A tyrosine on a β-strand, flanked by a glutamate and a threonine, marks the site at which an antibody Fv is modelled against the sporulation protein YqfC from Eubacteriales.

The target sequence, possibly a single domain, is: MKKKKLQEVKSTVSEMFDLPKEITLNMPKMNLIGNSQMMVENHRGIIEYTPDLIRVNSTTGVIRVRGNQLNLRNIAADDIMINGDIKSIEFI

The starting Fv is: VH: QVQLVQSGGGVVQPGRSLKLSCLASGYTFTRYSMNWVKQRPGRGLEWIGRIVPLIGYTHYNQDFKDRFTISRDKSKNTLYLQMNSLRPEDTAVYYCARSRGSSYFDWGQGTLVTVSS VL: DIQMTQSPSTLSASVGDRVTITCKASENIYDYLSWYQQKPGKAPKLLIYGADSLETGVPSRFSGSGSGTDFTLTISSLQPDDFATYYCGQDYSVDATFGQGTKVEVK

Predicted structure:
């Protein structure tokens, strides 16, 4: 009985340290497929768009993507797909 | 060579509308961000907004977003600024500009808009 | 919005002088700072990008320095062609902003 209750308390405390959905729903979510495709969800605006460099605003700062022959495609209102030869991703 | 050739300016009465054009040539129009910049006579530069021509994404300076709309025609390599409900303080030269590396490295020649009774 | 404050607003100088113009950002913009030259009746012309990189075709007497919030444009030996108005501008944020300008005029 006491060991079971202690394990349940430990499990509950661990779950309490998970980020709330309300916070994670507002954060940028990035998914890479190799180095040729990158989806950015929940962006807060496109700052710069060139063949070599794309900068995107977010709640956690600016996401800078460097590469070659970069382009964009809308997925949804605040979601974009970056295509091309992606060389680096930086958070600034 | 890259050229941004502007047109569509003139003298208009307050409350009227005007649409400015910026014809781009010498580069792939859909591969770069484009911008509009305002300069009142004897004053500094004021950024109006940005467009990503490939997808039509726009972002505006809050001071302009209610009355000004940026658009483009990809088939004509042309950038537009639609200005509505014009006021005397909108009297200015308007520039289109191409950006790279956080800099405006190609500028149109400017279009004068005069708003007066 | 990130405010850009230039100093001085007006500067009187002679040919051959060393000219220094400063630009201060209200927040960290890293090196996302550009300098422009504008002459009356003409479009602005890019001089310096990335705080310290000289644009193609710009004379080497122009130089830029700084990072973060404090930036400087220097003309090592002023020439007659350099009497103009100079602007700094930032594109770090989604809302681009310019300094109010510095007019360099004949003493």
């Amino acid at each position: 009985m006491k060991k079971k209750k202690l394990q349940e308390v430990k499990s509950t405390v661990s779950e309490m340290f998970d980020l709330p959905k309300e916070i994670t729903l507002n954060m940028p979510k990035m998914n890479l497929i190799g180095n040729s495709q990158m989806m950015v969800e929940n962006h807060r605006g496109i700052i710069e768009y060139t063949p070599d460099l794309i900068r995107v605003n977010s709640t956690t700062g600016v996401i800078r993507v460097r590469g070659n022959q970069l382009n964009l495609r809308n997925i949804a209102a605040d979601d974009i797909m970056i295509n091309g030869d992606i060389k680096s991703i930086e958070f600034i | 060579q890259v050229q941004l050739v502007q047109s569509g300016g003139g003298v208009v009465q307050p409350g009227r509308s005007l649409k400015l054009s910026c014809l781009a040539s010498g580069y792939t129009f859909t591969r770069y961000s484009m911008n509009w910049v305002k300069q009142r006579p004897g004053r500094g530069l004021e950024w109006i907004g940005r467009i990503v021509p490939l997808i039509g994404y726009t972002h505006y300076n809050q001071d302009f977003k209610d009355r000004f709309t940026i658009s483009r025609d990809k088939s004509k390599n042309t950038l537009y600024l639609q200005m509505n409900s014009l006021r005397p303080e909108d009297t200015a030269v308007y520039y289109c500009a191409r950006s790279r590396g956080s800099s405006y490295f190609d500028w149109g020649q400017g279009t004068l808009v005069t708003v007066s009774s | 919005d990130i405010q850009m404050t230039q100093s001085p607003s007006t500067l009187s100088a002679s040919v051959g002088d060393r000219v220094t113009i400063t630009c201060k950002a209200s927040e960290n913009i890293y090196d996302y700072l550009s300098w422009y030259q504008q002459k009356p009746g003409k479009a602005p012309k890019l001089l310096i990008y990335g705080a310290d990189s000289l644009e193609t075709g710009v004379p080497s007497r122009f130089s830029g320095s700084g990072s973060g919030t404090d930036f400087t444009l220097t003309i090592s030996s002023l020439q007659p062609d350099d009497f103009a108005t100079y602007y700094c501008g930032q594109d770090y944020s989604v809302d681009a902003t310019f300094g109010q300008g510095t007019k360099v005029e004949v003493k």

Numbering runs sequentially along each chain rather than following an antibody scheme. All structures are predictions, and every effect on binding is computed from them rather than measured.

In the starting model, the heavy chain follows target G45 to P51, including that tyrosine, Y49, and reaches L70 to N74. The light chain covers target R55, N57, V62, R64 and the terminal I92. Each step modifies the baseline, the best design so far, and is discarded unless stated otherwise.

## Step 1: light-chain S93→E

Light-chain S93, in CDR-L3, only grazes target I47. Its replacement by glutamate is disfavored by the calculation. The new side chain makes the same marginal contact, so the contacts leave the decline unexplained.

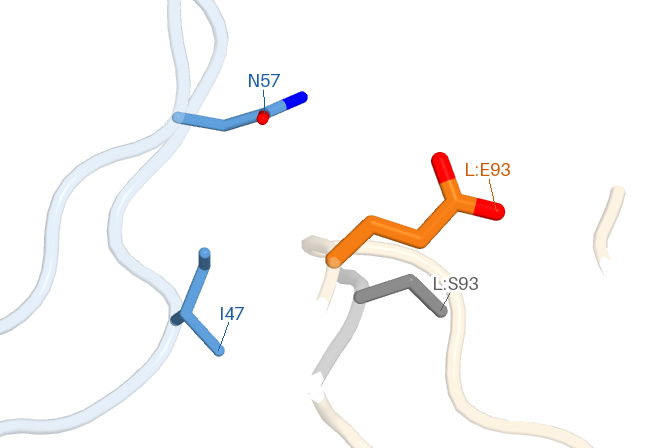
Light-chain S93→E beside target I47 and N57, with the old side chain gray, the new one orange and target residues blue. Only one of the repeated predictions is pictured each time, with dashes for its possible hydrogen bonds; the description keeps to bonds found in a majority of the models.

## Step 2: heavy-chain R50→D

In CDR-H2, heavy-chain R50 hydrogen-bonds to the backbone of target I46 and I47 and rests against I47. With aspartate here, predicted affinity decreases, and the complex cannot be modelled reliably. A short acidic side chain presumably cannot replace arginine's reach or donate hydrogen bonds to backbone carbonyls.

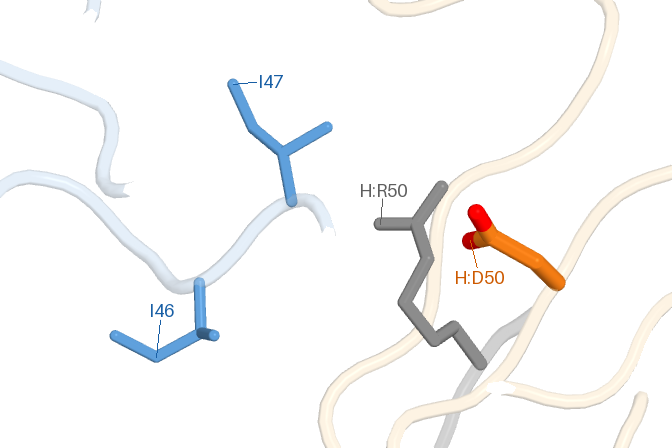
Heavy-chain R50→D with target I46 and I47.

## Step 3: light-chain Y92→R

Light-chain Y92, in CDR-L3, lies against target V62 and I92, hydrogen-bonds to the I92 backbone, and bonds through its own backbone to R55. Arginine is predicted to be advantageous and enters the baseline.

It preserves the V62 contact and the bond to I92, though not the bond to R55, while heavy-chain R31 gains a bond to the target Q69 backbone. Because I92 ends the target sequence, a positive charge may suit its terminal carboxylate.

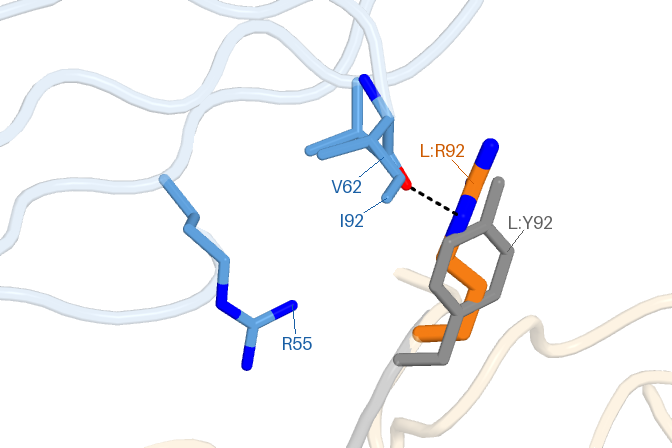
Light-chain Y92→R with target R55, V62 and I92.

## Step 4: light-chain Y32→W

The ring of light-chain Y32, in CDR-L1, leans on target R55 and I92, and the residue hydrogen-bonds to R64. Tryptophan is expected to reduce affinity sharply.

The indole contacts R55 and R64, but loses I92 and the hydrogen bond. Heavy-chain bonds to target I46, E48 and Q69 also disappear, suggesting that the larger ring shifts the whole Fv.

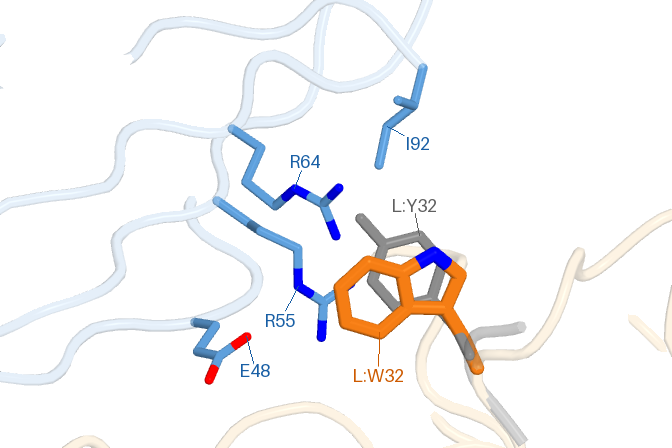
Light-chain Y32→W among target E48, R55, R64 and I92.

## Step 5: heavy-chain I55→V

Heavy-chain I55, in CDR-H2, sits against target R73 and N74 in the baseline. The predicted effect of shortening it to valine is strongly negative, and no dependable binding arrangement emerges. Isoleucine's extra carbon may be needed to reach this strand, although that hardly explains so large a change.

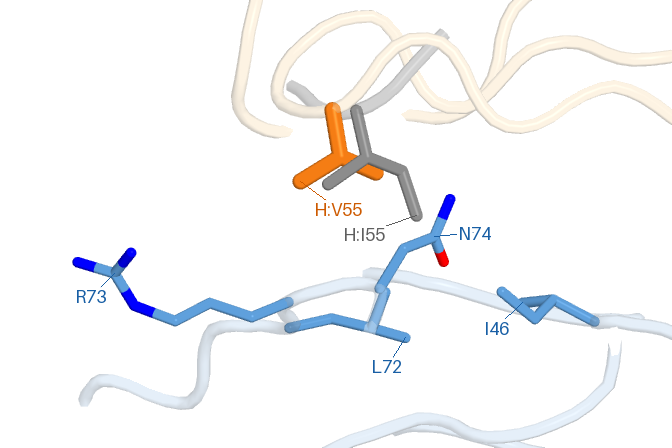
Heavy-chain I55→V near target I46, L72, R73 and N74.

## Step 6: heavy-chain S33→D and S102→P

Heavy-chain S33, in CDR-H1, nestles against target Y49 and bonds to its backbone through both main chain and side chain. Heavy-chain S102, in CDR-H3, bonds to target R55 and, through its backbone, to E48. Replacing them with aspartate and proline is predicted to be severely damaging.

The Fv has no secure placement. Aspartate would bring negative charge near E48, and proline lacks both a hydroxyl and a backbone NH, so either could be responsible.

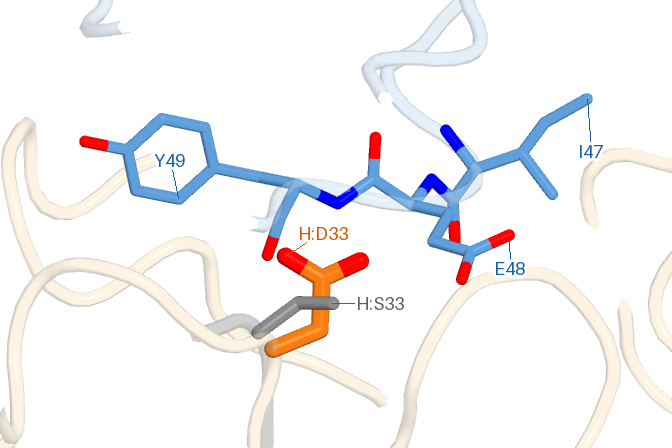
Heavy-chain S33→D with target I47, E48 and Y49, the variant overlaid on the baseline pose.

## Step 7: heavy-chain R50→F and light-chain Y32→W

Phenylalanine replaces the heavy-chain arginine that bonds to the target I46–I47 backbone, and tryptophan replaces the light-chain tyrosine that meets R55, R64 and I92. The calculation heavily disfavors the pair and yields no trustworthy complex. Phenylalanine cannot supply arginine's hydrogen bonds, but the tryptophan fares badly alone, so the separate cost of R50→F is unknown.

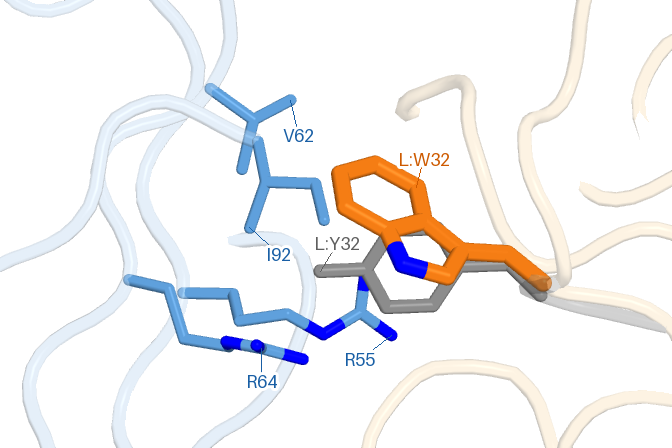
Light-chain Y32→W with target R55, V62, R64 and I92, the variant overlaid on the baseline pose.

## Step 8: light-chain Y32→F

This replacement removes only the hydroxyl from light-chain Y32, which contacts target R55 and I92 and bonds to R64. Predicted affinity decreases.

The ring stays against R55 and I92, but the R64 bond goes, as does the side-chain bond from heavy-chain S33 to target Y49. Taken with step 4, this suggests that the hydroxyl contributes and that extra bulk is a further liability.

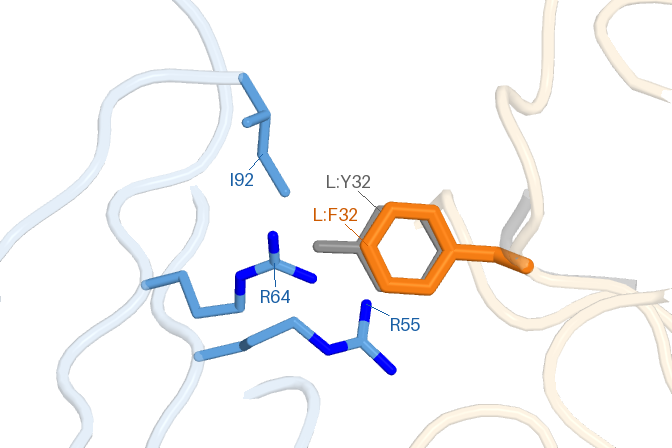
Light-chain Y32→F with target R55, R64 and I92.

## Step 9: light-chain D91→N

Light-chain D91, in CDR-L3, forms a salt bridge and a backbone hydrogen bond with target R55, while lying near the like charge of E48. Asparagine is predicted to be tolerated, with essentially no change, and the baseline keeps aspartate.

The backbone bond survives, and heavy-chain S102 gains a side-chain bond to target E48. Neutralizing the position removes an attraction and a repulsion together, which plausibly cancel.

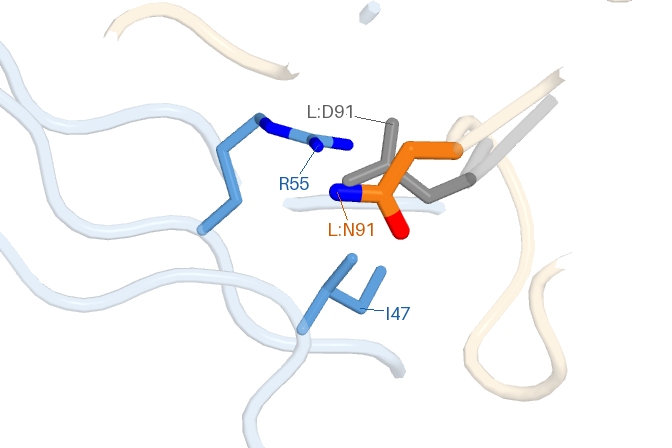
Light-chain D91→N with target I47 and R55.

## Step 10: heavy-chain R31→I

From CDR-H1, heavy-chain R31 lies along target P51 and hydrogen-bonds to the backbone of Q69 and L70. For isoleucine, the predicted effect is negative. The P51 contact remains, but a short hydrocarbon side chain cannot bond to the Q69–L70 loop, which probably accounts for the loss.

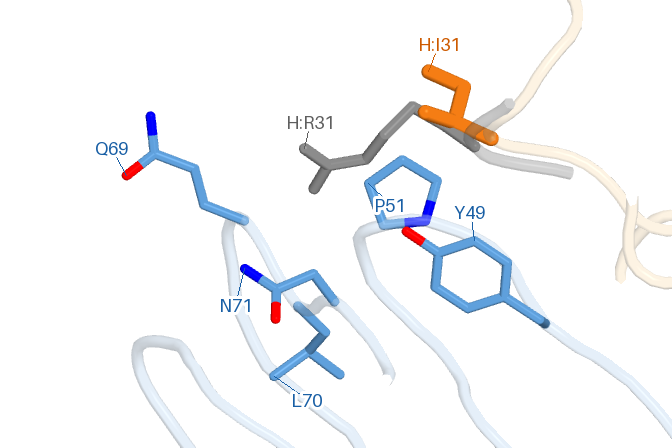
Heavy-chain R31→I near target Y49, P51, Q69 and L70.

## Step 11: light-chain Y30→I and R92→L

Light-chain Y30, in CDR-L1, touches target I92, while light-chain R92 contacts V62 and bonds to the I92 backbone. Isoleucine and leucine together are expected to reduce affinity.

The isoleucine still meets I92, whereas the leucine merely brushes I47, R55, V62 and I92. Heavy-chain bonds to target E48 and Y49 are lost, and one from G101 to R55 appears. Losing arginine's polar contact is a plausible cause, but neither replacement is tested alone.

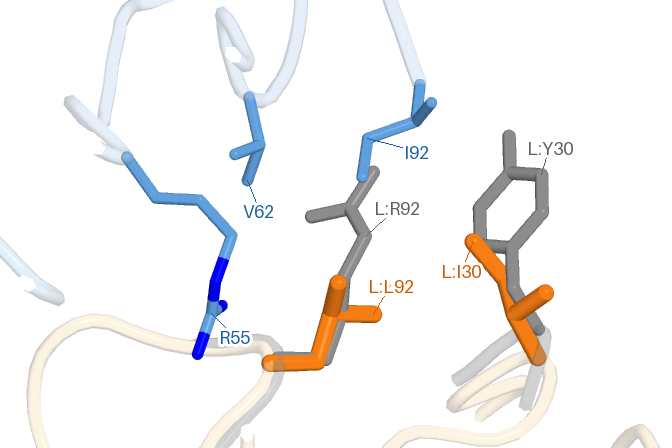
Light-chain Y30→I and R92→L with target R55, V62 and I92.

## Step 12: heavy-chain S99→Q

Heavy-chain S99, in CDR-H3, makes only glancing contact with target E48 and T50. With glutamine, predicted affinity increases, and the replacement is carried forward.

The longer side chain lies against E48 and hydrogen-bonds to the I47 backbone, while heavy-chain S102 adds a side-chain bond to E48. Glutamine appears to span a gap that serine leaves open, offering a neutral amide to the target strand.

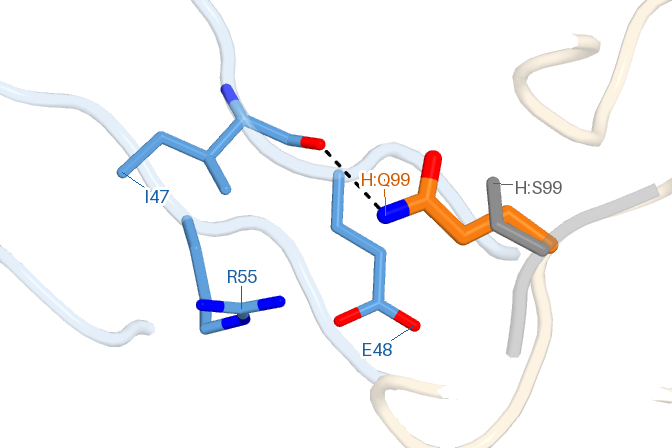
Heavy-chain S99→Q with target I47, E48 and R55.

## Step 13: heavy-chain R100→K

The neighboring heavy-chain R100 also scarcely reaches target E48 and T50. Lysine, which conserves the charge, is disfavored by the calculation.

Its own contacts are equally faint. Heavy-chain R31 gains a bond to target Y49, but contacts lapse between heavy-chain S33 and Y49, heavy-chain S102 and R55, and light-chain Y32 and I92. The effect may be indirect, through the shape of CDR-H3.

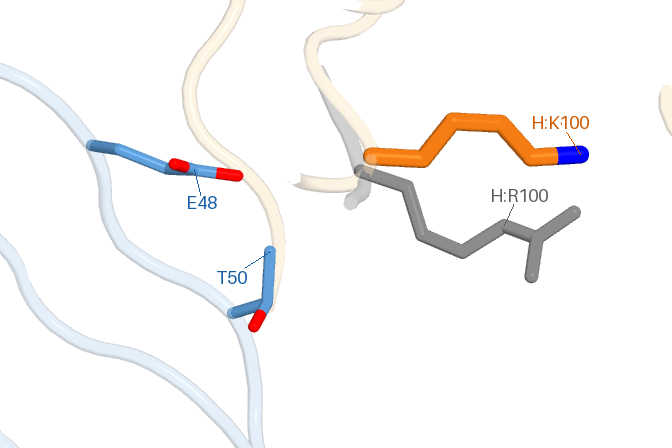
Heavy-chain R100→K beside target E48 and T50.

## Step 14: heavy-chain S33→D and light-chain D91→P

Aspartate replaces heavy-chain S33, the backbone partner of target Y49, and proline replaces light-chain D91, the salt-bridge partner of R55. The combination is expected to reduce affinity greatly, and the model settles on no reliable complex.

Proline may distort CDR-L3 and its backbone bond to R55. The aspartate is suspect because it also appears in step 6, yet both times it accompanies a proline.

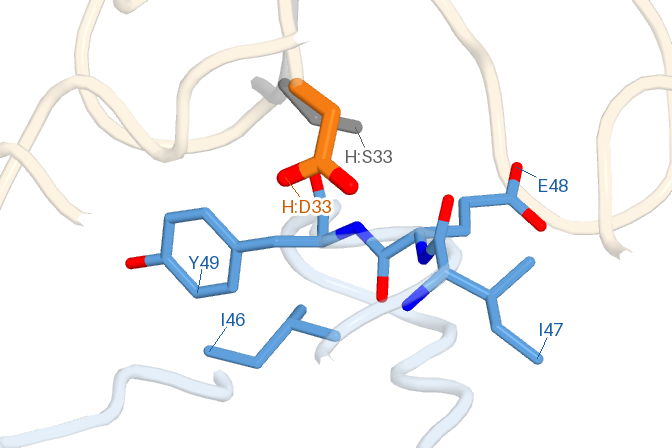
Heavy-chain S33→D with target I46 to Y49, the variant overlaid on the baseline pose.

## Step 15: heavy-chain Y32→E

Heavy-chain Y32, in CDR-H1, covers target T50 and P51. Glutamate is predicted to be highly damaging.

It only skims Y49, and the adjacent heavy-chain S33 loses its hydrogen bonds and close contact with that residue. Heavy-chain Y57 newly touches target H43. The aromatic ring probably provides a broad surface for proline and steadies CDR-H1 against the strand.

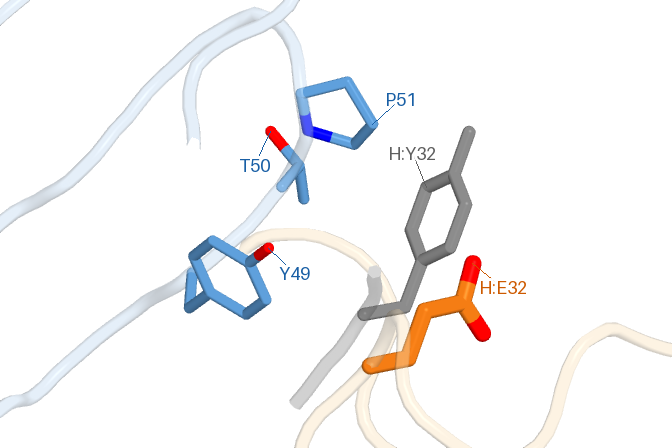
Heavy-chain Y32→E with target Y49, T50 and P51.

## Step 16: heavy-chain S103→D

Heavy-chain S103, in CDR-H3, has no persistent contact with the target. On replacement with aspartate, predicted affinity decreases steeply and the placement of the Fv becomes uncertain. Direct contacts offer no explanation, though the charge might disturb a loop that addresses the acidic target E48.

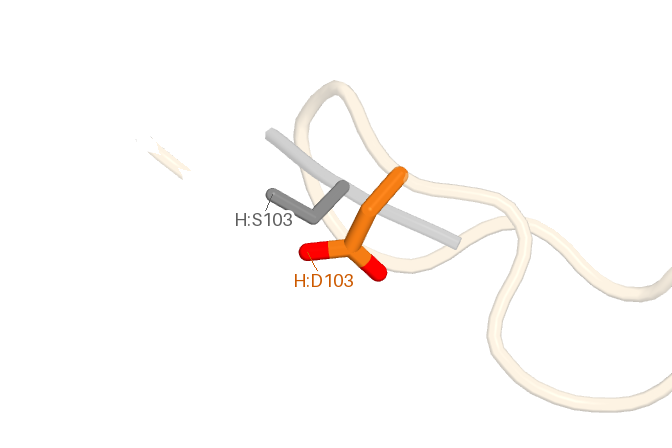
Heavy-chain S103→D, with no target residue near enough to draw.

## Step 17: heavy-chain L54→Q and G101→N

Heavy-chain L54, in CDR-H2, rests on target Y49, and heavy-chain G101, in CDR-H3, bonds through its backbone to E48. The predicted effect of glutamine and asparagine together is positive, and both join the baseline.

Each keeps its predecessor's contact, so no new interaction explains the gain. Glutamine may suit a partly exposed position, or asparagine may restrain the loop, but their contributions cannot be separated.

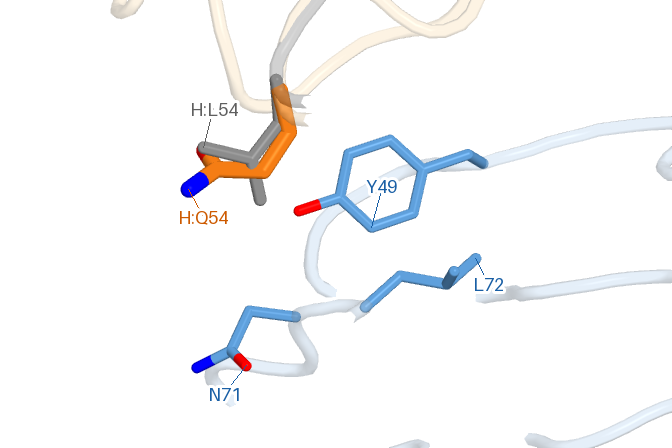
Heavy-chain L54→Q near target Y49, N71 and L72.

## Step 18: heavy-chain Y32→E and V52→D

Acidic residues replace heavy-chain Y32, which covers target T50 and P51, and heavy-chain V52, which sits in CDR-H2 against I46 and Y49. The pair is strongly disfavored by the calculation.

Glutamate retains the T50 and P51 contacts here, but aspartate keeps only Y49. Heavy-chain R50 and Y57 lose their bonds to the I46 backbone, and heavy-chain S33 no longer sits snugly against Y49. Charge probably suits these largely nonpolar surfaces poorly, although Y32→E alone could account for the outcome.

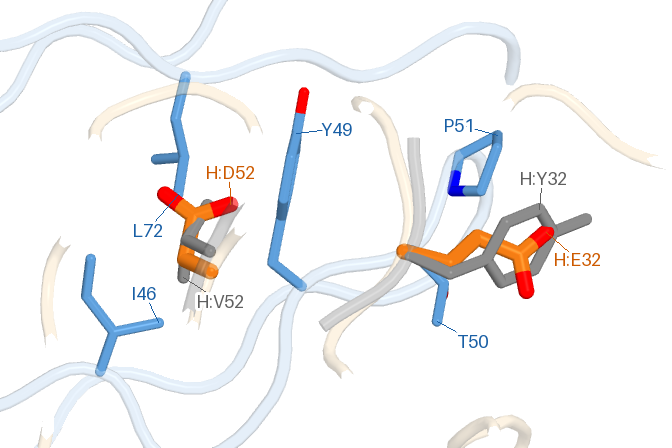
Heavy-chain Y32→E and V52→D with target I46, Y49, T50, P51 and L72.

## The resulting design

The best design overall comes from step 17 and carries light-chain Y92→R with heavy-chain L54→Q, S99→Q and G101→N. Its interface is modelled confidently, and it is expected to bind far better than the starting Fv.

Its sequence is: VH: QVQLVQSGGGVVQPGRSLKLSCLASGYTFTRYSMNWVKQRPGRGLEWIGRIVPQIGYTHYNQDFKDRFTISRDKSKNTLYLQMNSLRPEDTAVYYCARQRNSSYFDWGQGTLVTVSS VL: DIQMTQSPSTLSASVGDRVTITCKASENIYDYLSWYQQKPGKAPKLLIYGADSLETGVPSRFSGSGSGTDFTLTISSLQPDDFATYYCGQDRSVDATFGQGTKVEVK

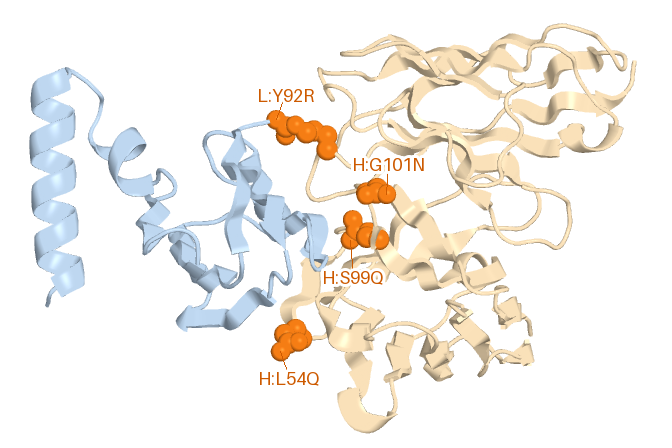
The whole final complex, with the target pale blue, the binder pale orange and the side chains that differ from the start as orange spheres.

## What the predictions favor

The core of the modelled interface is hydrogen bonding to the target backbone from I46 to Y49. The predictions favor long donors at heavy-chain 50 and 99, arginine and glutamine respectively, alongside the small serine at 33 and the tyrosine at 57. Around this core, they favor an aromatic ring at heavy-chain 32 over target T50 and P51, and isoleucine rather than valine at 55. Arginine is preferred at heavy-chain 31 and 100, although the bonds from R31 to the target Q69–L70 loop are absent from the final model. Amides at heavy-chain 54 and 101 are supported only as a pair.

Against target R55, V62, R64 and I92, the calculation prefers tyrosine with its hydroxyl at light-chain 32 and arginine at light-chain 92. Light-chain 91, near both target E48 and R55, accepts aspartate or asparagine.

The clearest thing to avoid is added negative charge, since every variant that introduces an acidic residue is disfavored, even at positions with little target contact. The predictions also argue against a bulkier ring at light-chain 32, against trading hydrogen-bonding arginines for hydrophobic residues and, less certainly, against proline where a loop's backbone bonds to the target.